# A helical minibinder against a *Microbacterium terregens* restriction endonuclease

Target sequence: MKRRVSTQHESLPEIVDTPSSDPDDLLDAAEAATDQSVAVDLLQRLRDRDWRFFERTVRSLLTAMGYGTEGTKLRATTSGDGGIDGVINRDALGLDRIYIQAKRFRETAVDSDTVRTFLGSLDTQKAGSGVFFTTSRYTRDAEVAADRSSKSVVLIDGERLASLMIRYRIGTQVRRTVEIVEVDEDFFE

Starting binder: MKIELTEEELEELLRILERAARENVEKHKDDPDSEEAISIQSRLMFAMLKADQQIYKIRRARR

Modelled complex:
């Protein structure tokens, strides 16, 4: 008969929800941790490369999302500050557009003045909608400025940009695949 | 009242939207500048970005 020896930790325990031992929850947690590590690496690399590389990355992402056809592709120019400024048509005649702006920053947050300038540019660009991408983050005032706008806008920070890159395989590749099996109920009918 | 979706439901919605976006491109590959091709694609892009935003907010709230 084998005897199990239990050793308790010296630290003061708190009563917390027991971590799930459900294998599906463990796999989800492992995927999230791996994606987080890849996201940090992606962002560092984006911040360390030049604006041409950032432009190509944003274009590749939009193309992977289905916006690489002649009628839907981003029509952009680069700005002298290393950003992207462009449009995607919402209709065939180009009467309404989605305005795209992307700014690469190392640590500087996008402030409310930058977002307000972006919102003002929507009217100039004949855009009812807009998407702003950054490798950094938005200040709370910047997020409030976007939320108060009557225009439909999406602010994408660096963490979300990296997550989109992972989802659409931009700058990432599958390293391995895990197959999980279950009972084939039809076999046992 | 708005209908709120779980993270799992939003992921399924995102998969559906992604499939619709690919199918729209294929359906209109010979006429990609048509009103239907451009209009549907632009709406799907925003829907996908909005769904992704909601998933991100759910995950951030859990940290």
């Amino acid at each position: 008969m084998k005897r199990r020896v239990s050793t308790q930790h010296e630290s003061l325990p708190e009563i917390v929800d027991t971590p799930s031992s459900d294998p599906d929850d463990l796999l989800d947690a492992a995927e999230a941790a791996t994606d987080q590590s890849v996201a940090v690496d992606l962002l560092q690399r984006l911040r360390d490369r030049d604006w041409r590389f950032f432009e190509r990355t944003v274009r590749s992402l939009l193309t992977a999302m289905g916006y690489g056809t002649e009628g839907t592709k981003l029509r952009a120019t680069t700005s002298g500050d290393g950003g992207i400024d462009g449009v995607i048509n919402r209709d065939a005649l180009g009467l309404d557009r989605i305005y795209i702006q992307a700014k690469r920053f190392r640590e500087t947050a996008v402030d409310s003045d930058t977002v307000r300038t972006f919102l003002g540019s929507l009217d100039t660009q004949k855009a009812g909608s807009g998407v702003f991408f950054t490798t950094s983050r938005y200040t709370r005032d910047a997020e409030v400025a976007a939320d108060r706008s009557s225009k439909s806008v999406v602010l994408i920070d660096g963490e979300r940009l990296a997550s989109l890159m992972i989802r659409y395989r931009i700058g990432t590749q599958v390293r391995r695949t895990v197959e999980i099996v279950e009972v084939d109920e039809d076999f046992f009918e | 009242m708005k209908i709120e979706l779980t993270e799992e439901e939003l992921e399924e919605l995102l998969r559906i939207l992604e499939r619709a976006a690919r199918e729209n491109v294929e359906k209109h590959k010979d006429d990609p500048d048509s009103e239907e091709a451009i209009s549907i694609q632009s709406r799907l892009m925003f829907a996908m970005l909005k769904a992704d935003q909601q998933i991100y907010k759910i995950r951030r709230a859990r940290r």

The site on the endonuclease comprised strands bearing Ile98, Val131 and Val154, loops around Tyr67 and Arg90, and helices carrying Met65, Arg160, Arg167 and Tyr168. The binder met it with two helices and their connecting loop. All structures and binding effects described here were computed, not measured.

Each variant was compared with the parent, the best design up to that point. Mutated residues are always the binder's, and their contact partners the target's.

## Helix 1 and its surroundings

The first variant combined Glu11 to Lys and Glu18 to Asp in helix 1 with Arg43 to Ile in helix 2. Both glutamates had formed salt bridges with Arg167, Glu18 also hydrogen-bonded to Tyr168, and Arg43 grazed Arg90. The variant was predicted to bind worse and could not be placed reliably. Lysine may have repelled Arg167, while the shorter aspartate may have fallen short of it.

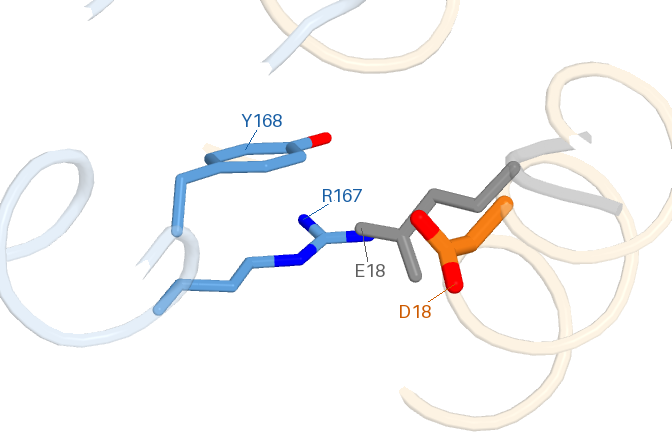
Glu18 to Asp beside Arg167 and Tyr168, with the old side chain gray, the new one orange and target residues blue. Only one of the repeated predictions is pictured each time, with dashes for its possible hydrogen bonds; the text goes by what most predictions agree on, which may be fewer bonds.

Val25 to Ile, in helix 1, came with Ala51 to Val and Ile55 to Leu in helix 2. Only Val25 had reached the target, brushing Gly66. This variant came out ahead in the prediction and became the parent. Ile25 rested against Gly66 and Thr69, and binder Arg63 gained a hydrogen bond to target Gln36. Isoleucine's extra carbon plausibly filled a gap, though the other two mutations, still without steady contacts, could have helped indirectly.

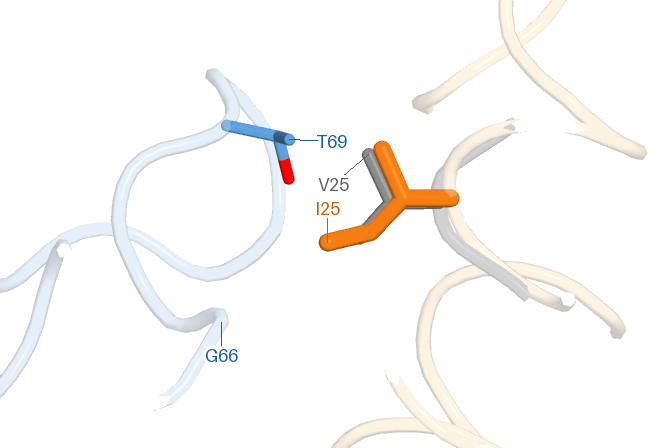
Val25 to Ile beside Gly66 and Thr69.

## The target's strands and the interface rim

His28 to Phe, in helix 1, was joined by Ser42 to Glu and Phe46 to Leu in helix 2. His28 had no lasting contact, Ser42 hydrogen-bonded to the Arg90 backbone, and Phe46 covered strand residues including Ile98, Ser129, Val131 and Val154. Predicted binding was worse. Phe28 stayed clear of the target, Glu42 lay against Tyr67 and Ile98, and Leu46 retained only Ile98 and Ser129. Binder Asp33 also lost its hydrogen bond to Gly71. Lost contacts may have gone uncompensated in this combination.

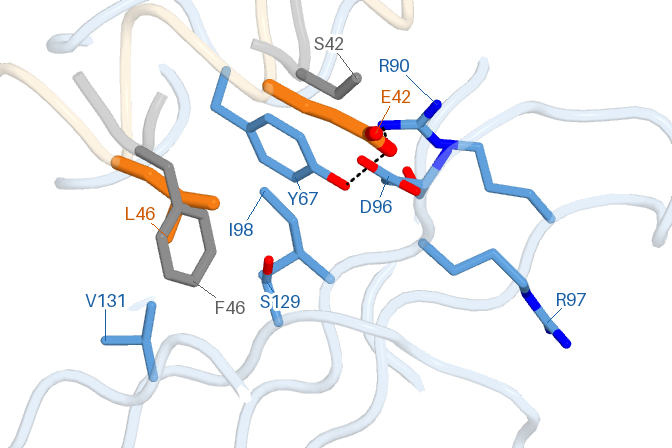
Phe46 to Leu and Ser42 to Glu, with Tyr67, Arg90, Ile98 and Val131.

Glu18 to Met, Ile25 to Pro and Arg63 to Pro altered the partner of Arg167, the contact with Gly66 and Thr69, and a terminal residue paired with Gln36 and Glu159. The variant fell far behind in the prediction, without a dependable complex. Two salt bridges were forfeited, and proline probably disrupted helix 1.

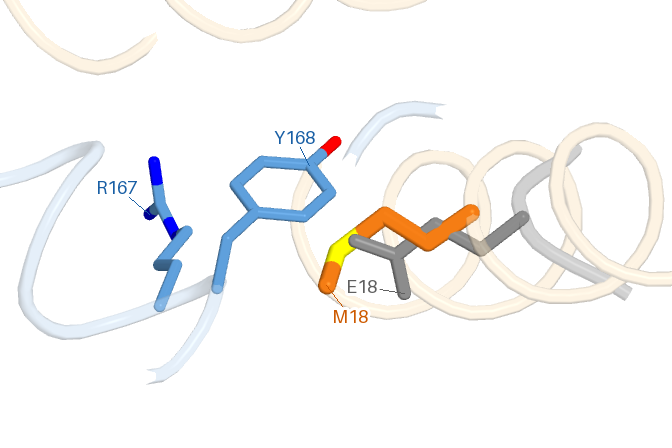
Glu18 to Met beside Arg167 and Tyr168.

The next variant carried Glu11 to Phe and, in helix 2, Lys50 to His and Gln53 to Leu. The old residues had engaged Arg167, Ser152 and Arg160, respectively. It was predicted to bind far worse, and its position was uncertain. Phenylalanine could not replace a salt bridge, and histidine may not have reached Ser152.

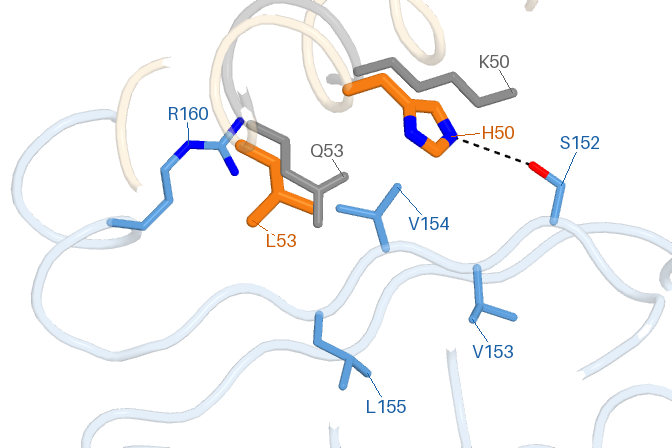
Gln53 to Leu and Lys50 to His, with Ser152, Val154 and Arg160.

Asp33 to Phe changed the loop residue hydrogen-bonded to the Gly71 backbone. Alongside it, Leu49 to Met and Gln53 to Phe changed helix 2 residues lying against Met65 and Val131, and against Arg160, respectively. The prediction put this variant far behind, with no clear binding mode. Two bulky rings may have fitted poorly at polar positions.

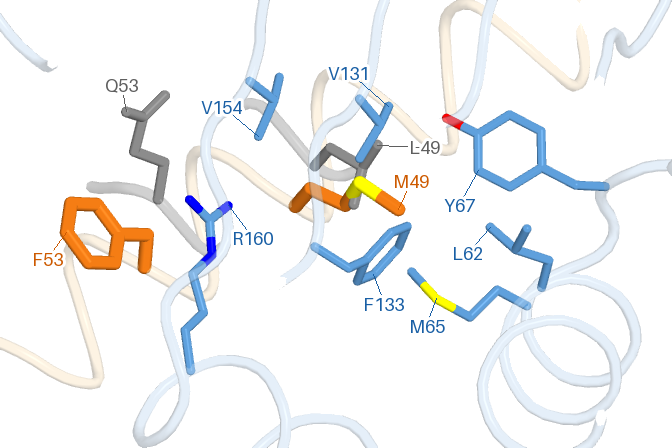
Leu49 to Met and Gln53 to Phe, with Met65, Val131 and Arg160.

## The middle of helix 2

Glu35 to Gln, Met45 to Asp and Leu49 to Arg all lay in helix 2. Glu35 had sat near the like-charged Asp91 and hydrogen-bonded to Ala92; Met45 touched Tyr67 and Ile88, and Leu49 touched Met65 and Val131. Modelled binding was far worse, and no trustworthy arrangement emerged. Burying two charges against hydrophobic surface probably outweighed any relief near Asp91.

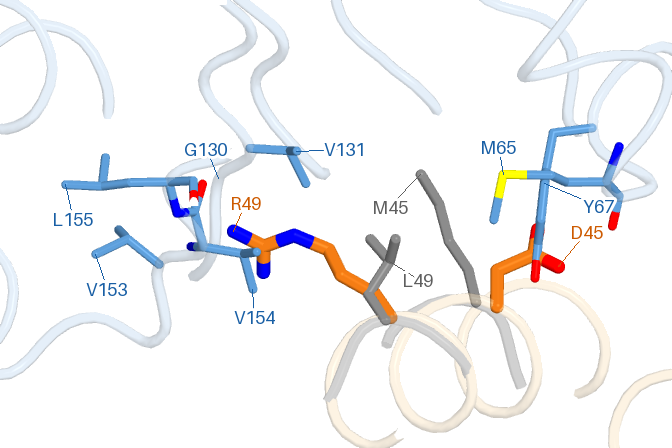
Met45 to Asp and Leu49 to Arg, overlaid on the parent's pose, with Met65, Tyr67 and Val131.

Leu14 to Asp, in helix 1, accompanied Gln41 to Leu and Phe46 to Asn. Leu14 had leaned on Arg167, Gln41 hydrogen-bonded to the Gly66 backbone, and Phe46 covered the strands. This variant came out far behind in the prediction and lacked a reliable placement. Asparagine was probably too polar for the strand surface, and leucine could not supply glutamine's side-chain hydrogen bond.

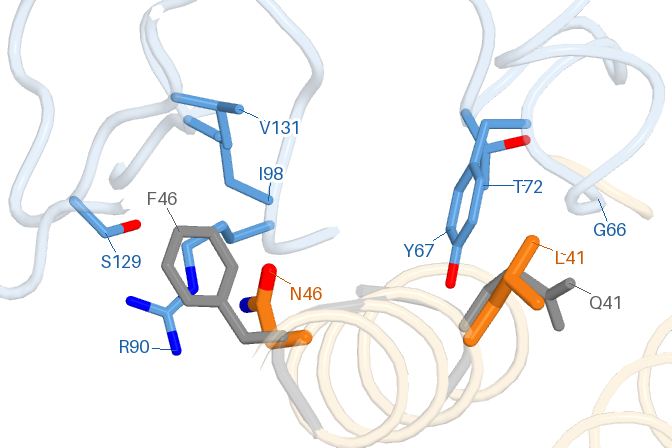
Phe46 to Asn and Gln41 to Leu, overlaid on the parent's pose, with Gly66, Ile98 and Val131.

Asp33 to Asn, Gln41 to Arg and Ser42 to Gln replaced residues hydrogen-bonded to the backbone at Gly71, Gly66 and Arg90, respectively. The result was predicted to bind far worse, its orientation unresolved. All three remained polar, so length or charge may have mattered, particularly for an arginine introduced near Arg90.

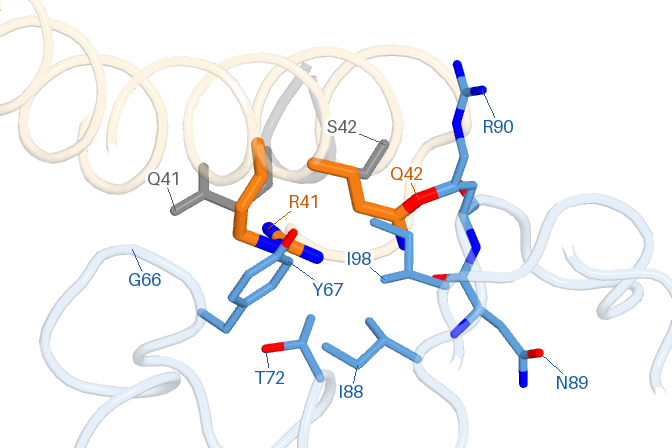
Ser42 to Gln and Gln41 to Arg, with Gly66, Tyr67 and Arg90.

Leu44 to Ala and Arg60 to Lys, at helix 2 positions that only skimmed Tyr67 and Asp157, were paired with Leu49 to Gln at the Met65 and Val131 contact. Again the prediction was far worse and offered no convincing complex. A polar amide on that hydrophobic patch was the likeliest cause.

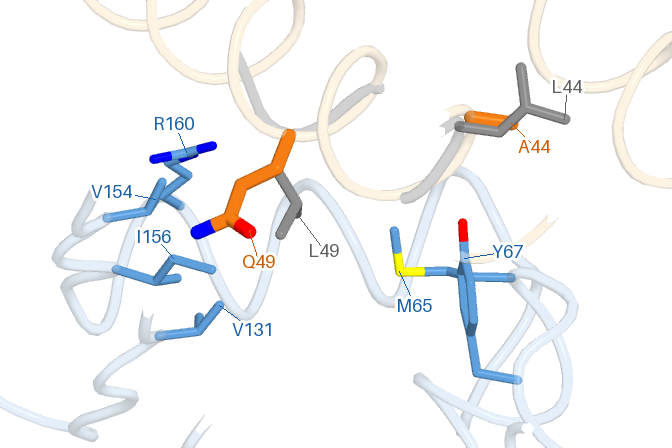
Leu49 to Gln and Leu44 to Ala, overlaid on the parent's pose, with Met65, Tyr67 and Val131.

Glu18 to Leu, Ile25 to Thr and Asp52 to Trp affected the Arg167 salt bridge, the Gly66 and Thr69 contact, and helix 2's salt bridge with Arg160. The variant trailed far behind in the prediction, with no settled position. Leaving both arginines short of an acidic partner probably contributed.

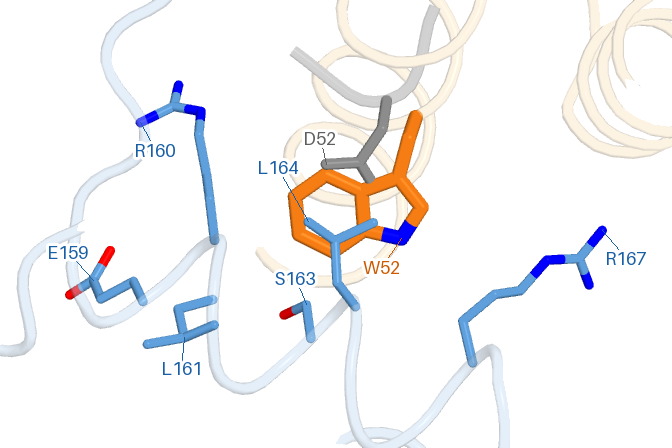
Asp52 to Trp beside Arg160, Leu164 and Arg167.

## Around Tyr67 and Ile98

Ser42 to Glu and Phe46 to Leu, at the Arg90 and strand contacts, returned with Asn24 to Glu, at a helix 1 position without steady target contact. This variant was predicted to bind far better and became the parent. Glu42 hydrogen-bonded to Tyr67 and the Arg97 backbone, despite the nearby negative charge of Asp96, while Leu46 touched Ile98 and Ser129. Binder Gln41 now bonded to Arg90, and Asp33 to Thr72.

The earlier variant with this pair had lacked both Glu42 hydrogen bonds, and differed only at positions 24 and 28. Either Glu24 helped or Phe28 had hindered; since neither held a target contact, the contacts did not explain how.

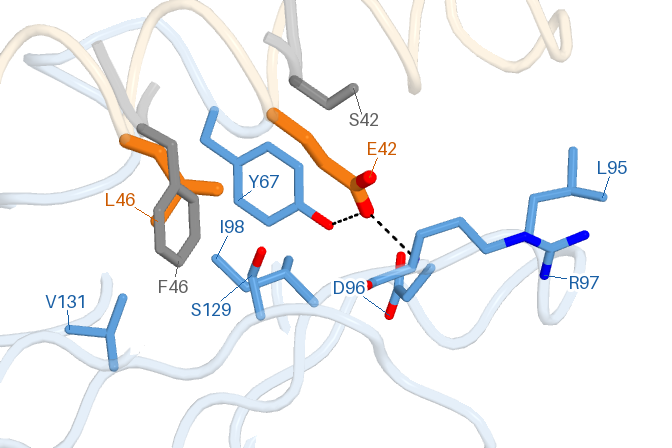
Ser42 to Glu and Phe46 to Leu, with Tyr67, Asp96, Arg97 and Ile98.

Ile25 to Arg, Asp33 to Asn and Glu42 to Tyr changed the residues meeting Gly66 and Thr69, Thr72, and Tyr67 and Arg97, respectively. Predicted binding dropped far below the parent's, and the placement was unreliable. Tyrosine probably could not reproduce the carboxylate's hydrogen bonds, and arginine may have crowded the Gly66 loop.

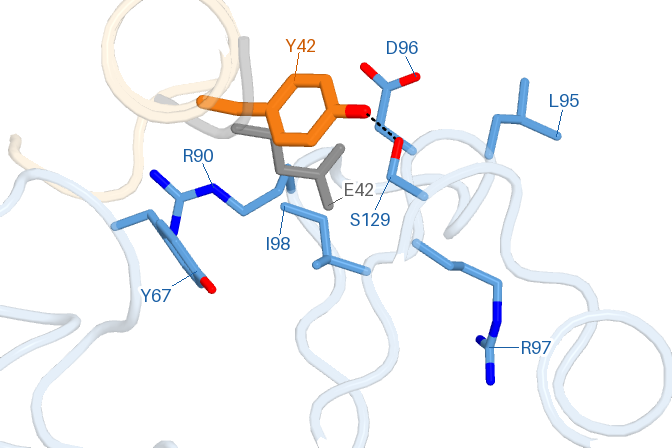
Glu42 to Tyr beside Tyr67, Arg97 and Ile98.

Glu11 to Arg and Leu14 to Ala altered two partners of Arg167, while Leu49 to Ile altered a residue nestled among Met65, Val131, Ile156 and Leu164. The variant came out far behind in the prediction, without a credible complex. Charge reversal beside Arg167 was a likely cost, and isoleucine's different branching may have added another.

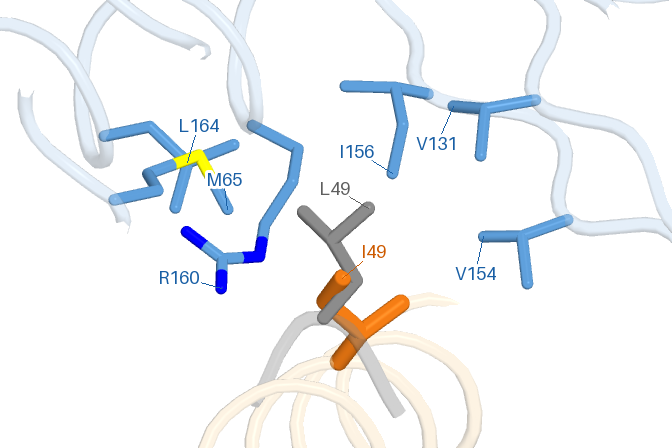
Leu49 to Ile among Met65, Val131, Ile156 and Leu164.

Ala21 to Gly and Ile25 to Ala trimmed helix 1 where it brushed Met65 and met Gly66 and Thr69, and Glu42 to Trp replaced the partner of Tyr67 and Arg97. This design was predicted to bind far worse and found no definite position. Glycine may have loosened the helix, and tryptophan was probably too bulky.

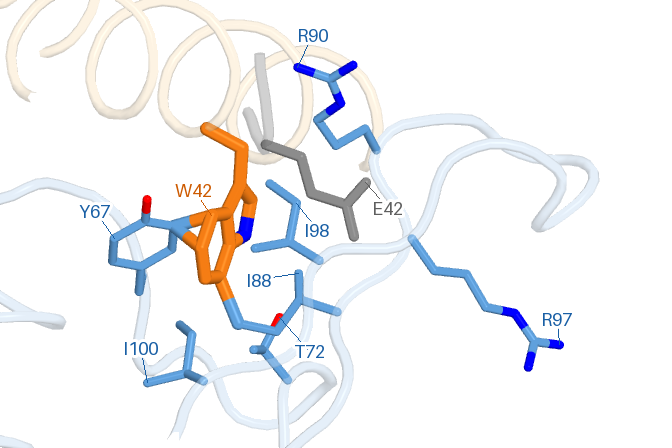
Glu42 to Trp beside Tyr67, Arg97 and Ile98.

## Polar contacts along helix 2

Ile38 to Asp, Glu42 to Asp and Tyr56 to Phe changed helix 2 residues touching Leu95, Tyr67 and Arg97, and Glu159, Arg160 and Ser163, respectively. The prediction placed the variant far behind. Asp38 lost steady contact, and Asp42 kept the Tyr67 hydrogen bond but not the one to Arg97. Phe56 retained tyrosine's neighbours, so the two aspartates seemed the likelier causes.

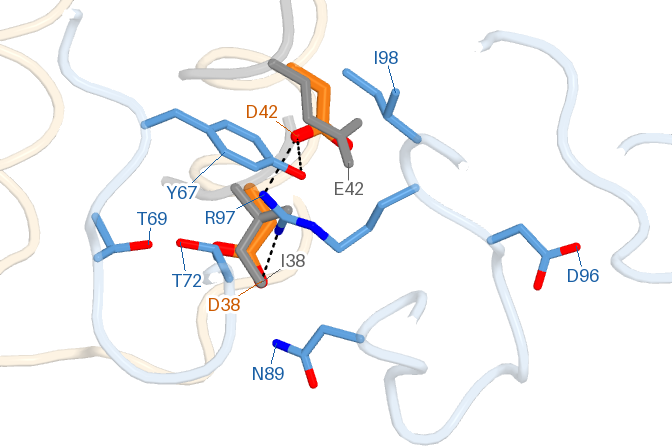
Glu42 to Asp and Ile38 to Asp, with Tyr67, Asp96, Arg97 and Ile98.

Gln41 to Leu replaced the residue hydrogen-bonded to Arg90, while Asp52 to Asn and Gln53 to Glu shifted a negative charge between two partners of Arg160. Binding was computed to be far worse, with the arrangement in doubt. Glu53 apparently could not compensate for the combined changes at positions 41 and 52.

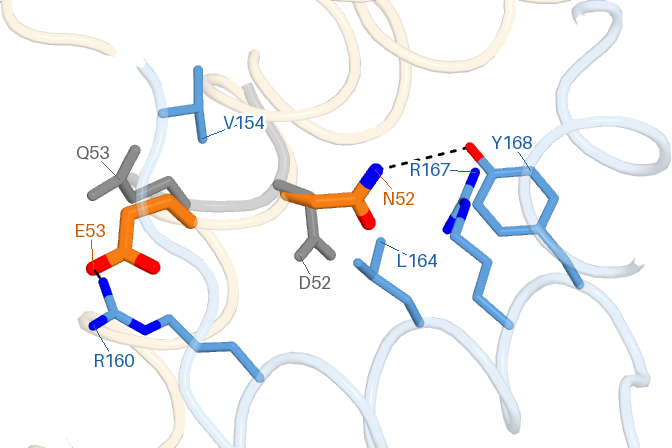
Asp52 to Asn and Gln53 to Glu, with Arg160 and Leu164.

Asp33 to Asn, Gln41 to Leu and Glu42 to His together altered the hydrogen-bonding partners of Thr72, Arg90, Tyr67 and Arg97. The variant was predicted to bind far worse and could not be positioned with confidence, plausibly because this polar network was disturbed at several points.

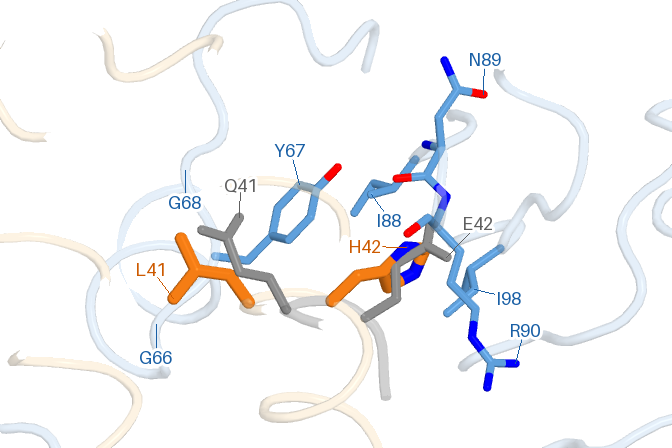
Glu42 to His and Gln41 to Leu, with Tyr67, Arg90 and Ile98.

## The interface as a whole

The best design carried Asn24 to Glu, Val25 to Ile, Ser42 to Glu, Phe46 to Leu, Ala51 to Val and Ile55 to Leu. It was predicted to bind far better than the starting binder, through a confidently modelled interface.

Final binder: MKIELTEEELEELLRILERAAREEIEKHKDDPDSEEAISIQERLMLAMLKVDQQLYKIRRARR

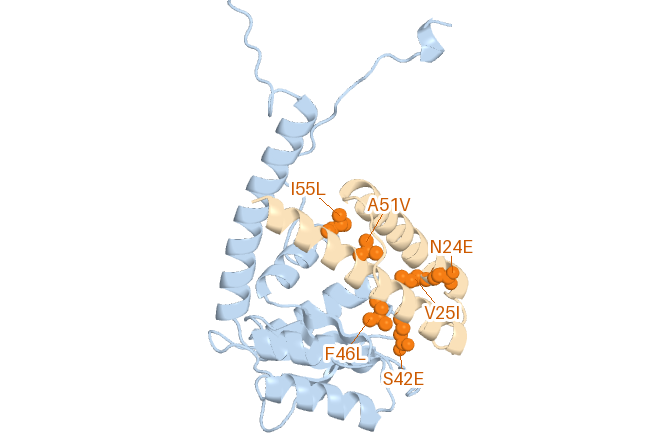
The final complex, with the target pale blue, the binder pale orange and side chains differing from the start as orange spheres.

Because mutations came in groups, preferences at single positions remained inferences. The predictions favored a hydrophobic centre, with binder Met45, Leu46, Met48 and Leu49 covering target Met65, Tyr67, Ile98 and Val131, flanked by aliphatic Ile25 and Ile38. Around it they favored acids facing the target's arginines: Glu11 and Glu18 for Arg167, and Asp52 for Arg160. At the target's loops they favored hydrogen bonds from Asp33, Gln41 and Glu42, the last in a design with Glu24 and His28. They argued against charged or polar groups in the centre, positive charge at position 11, proline within helix 1, and shorter or aromatic replacements for Glu42.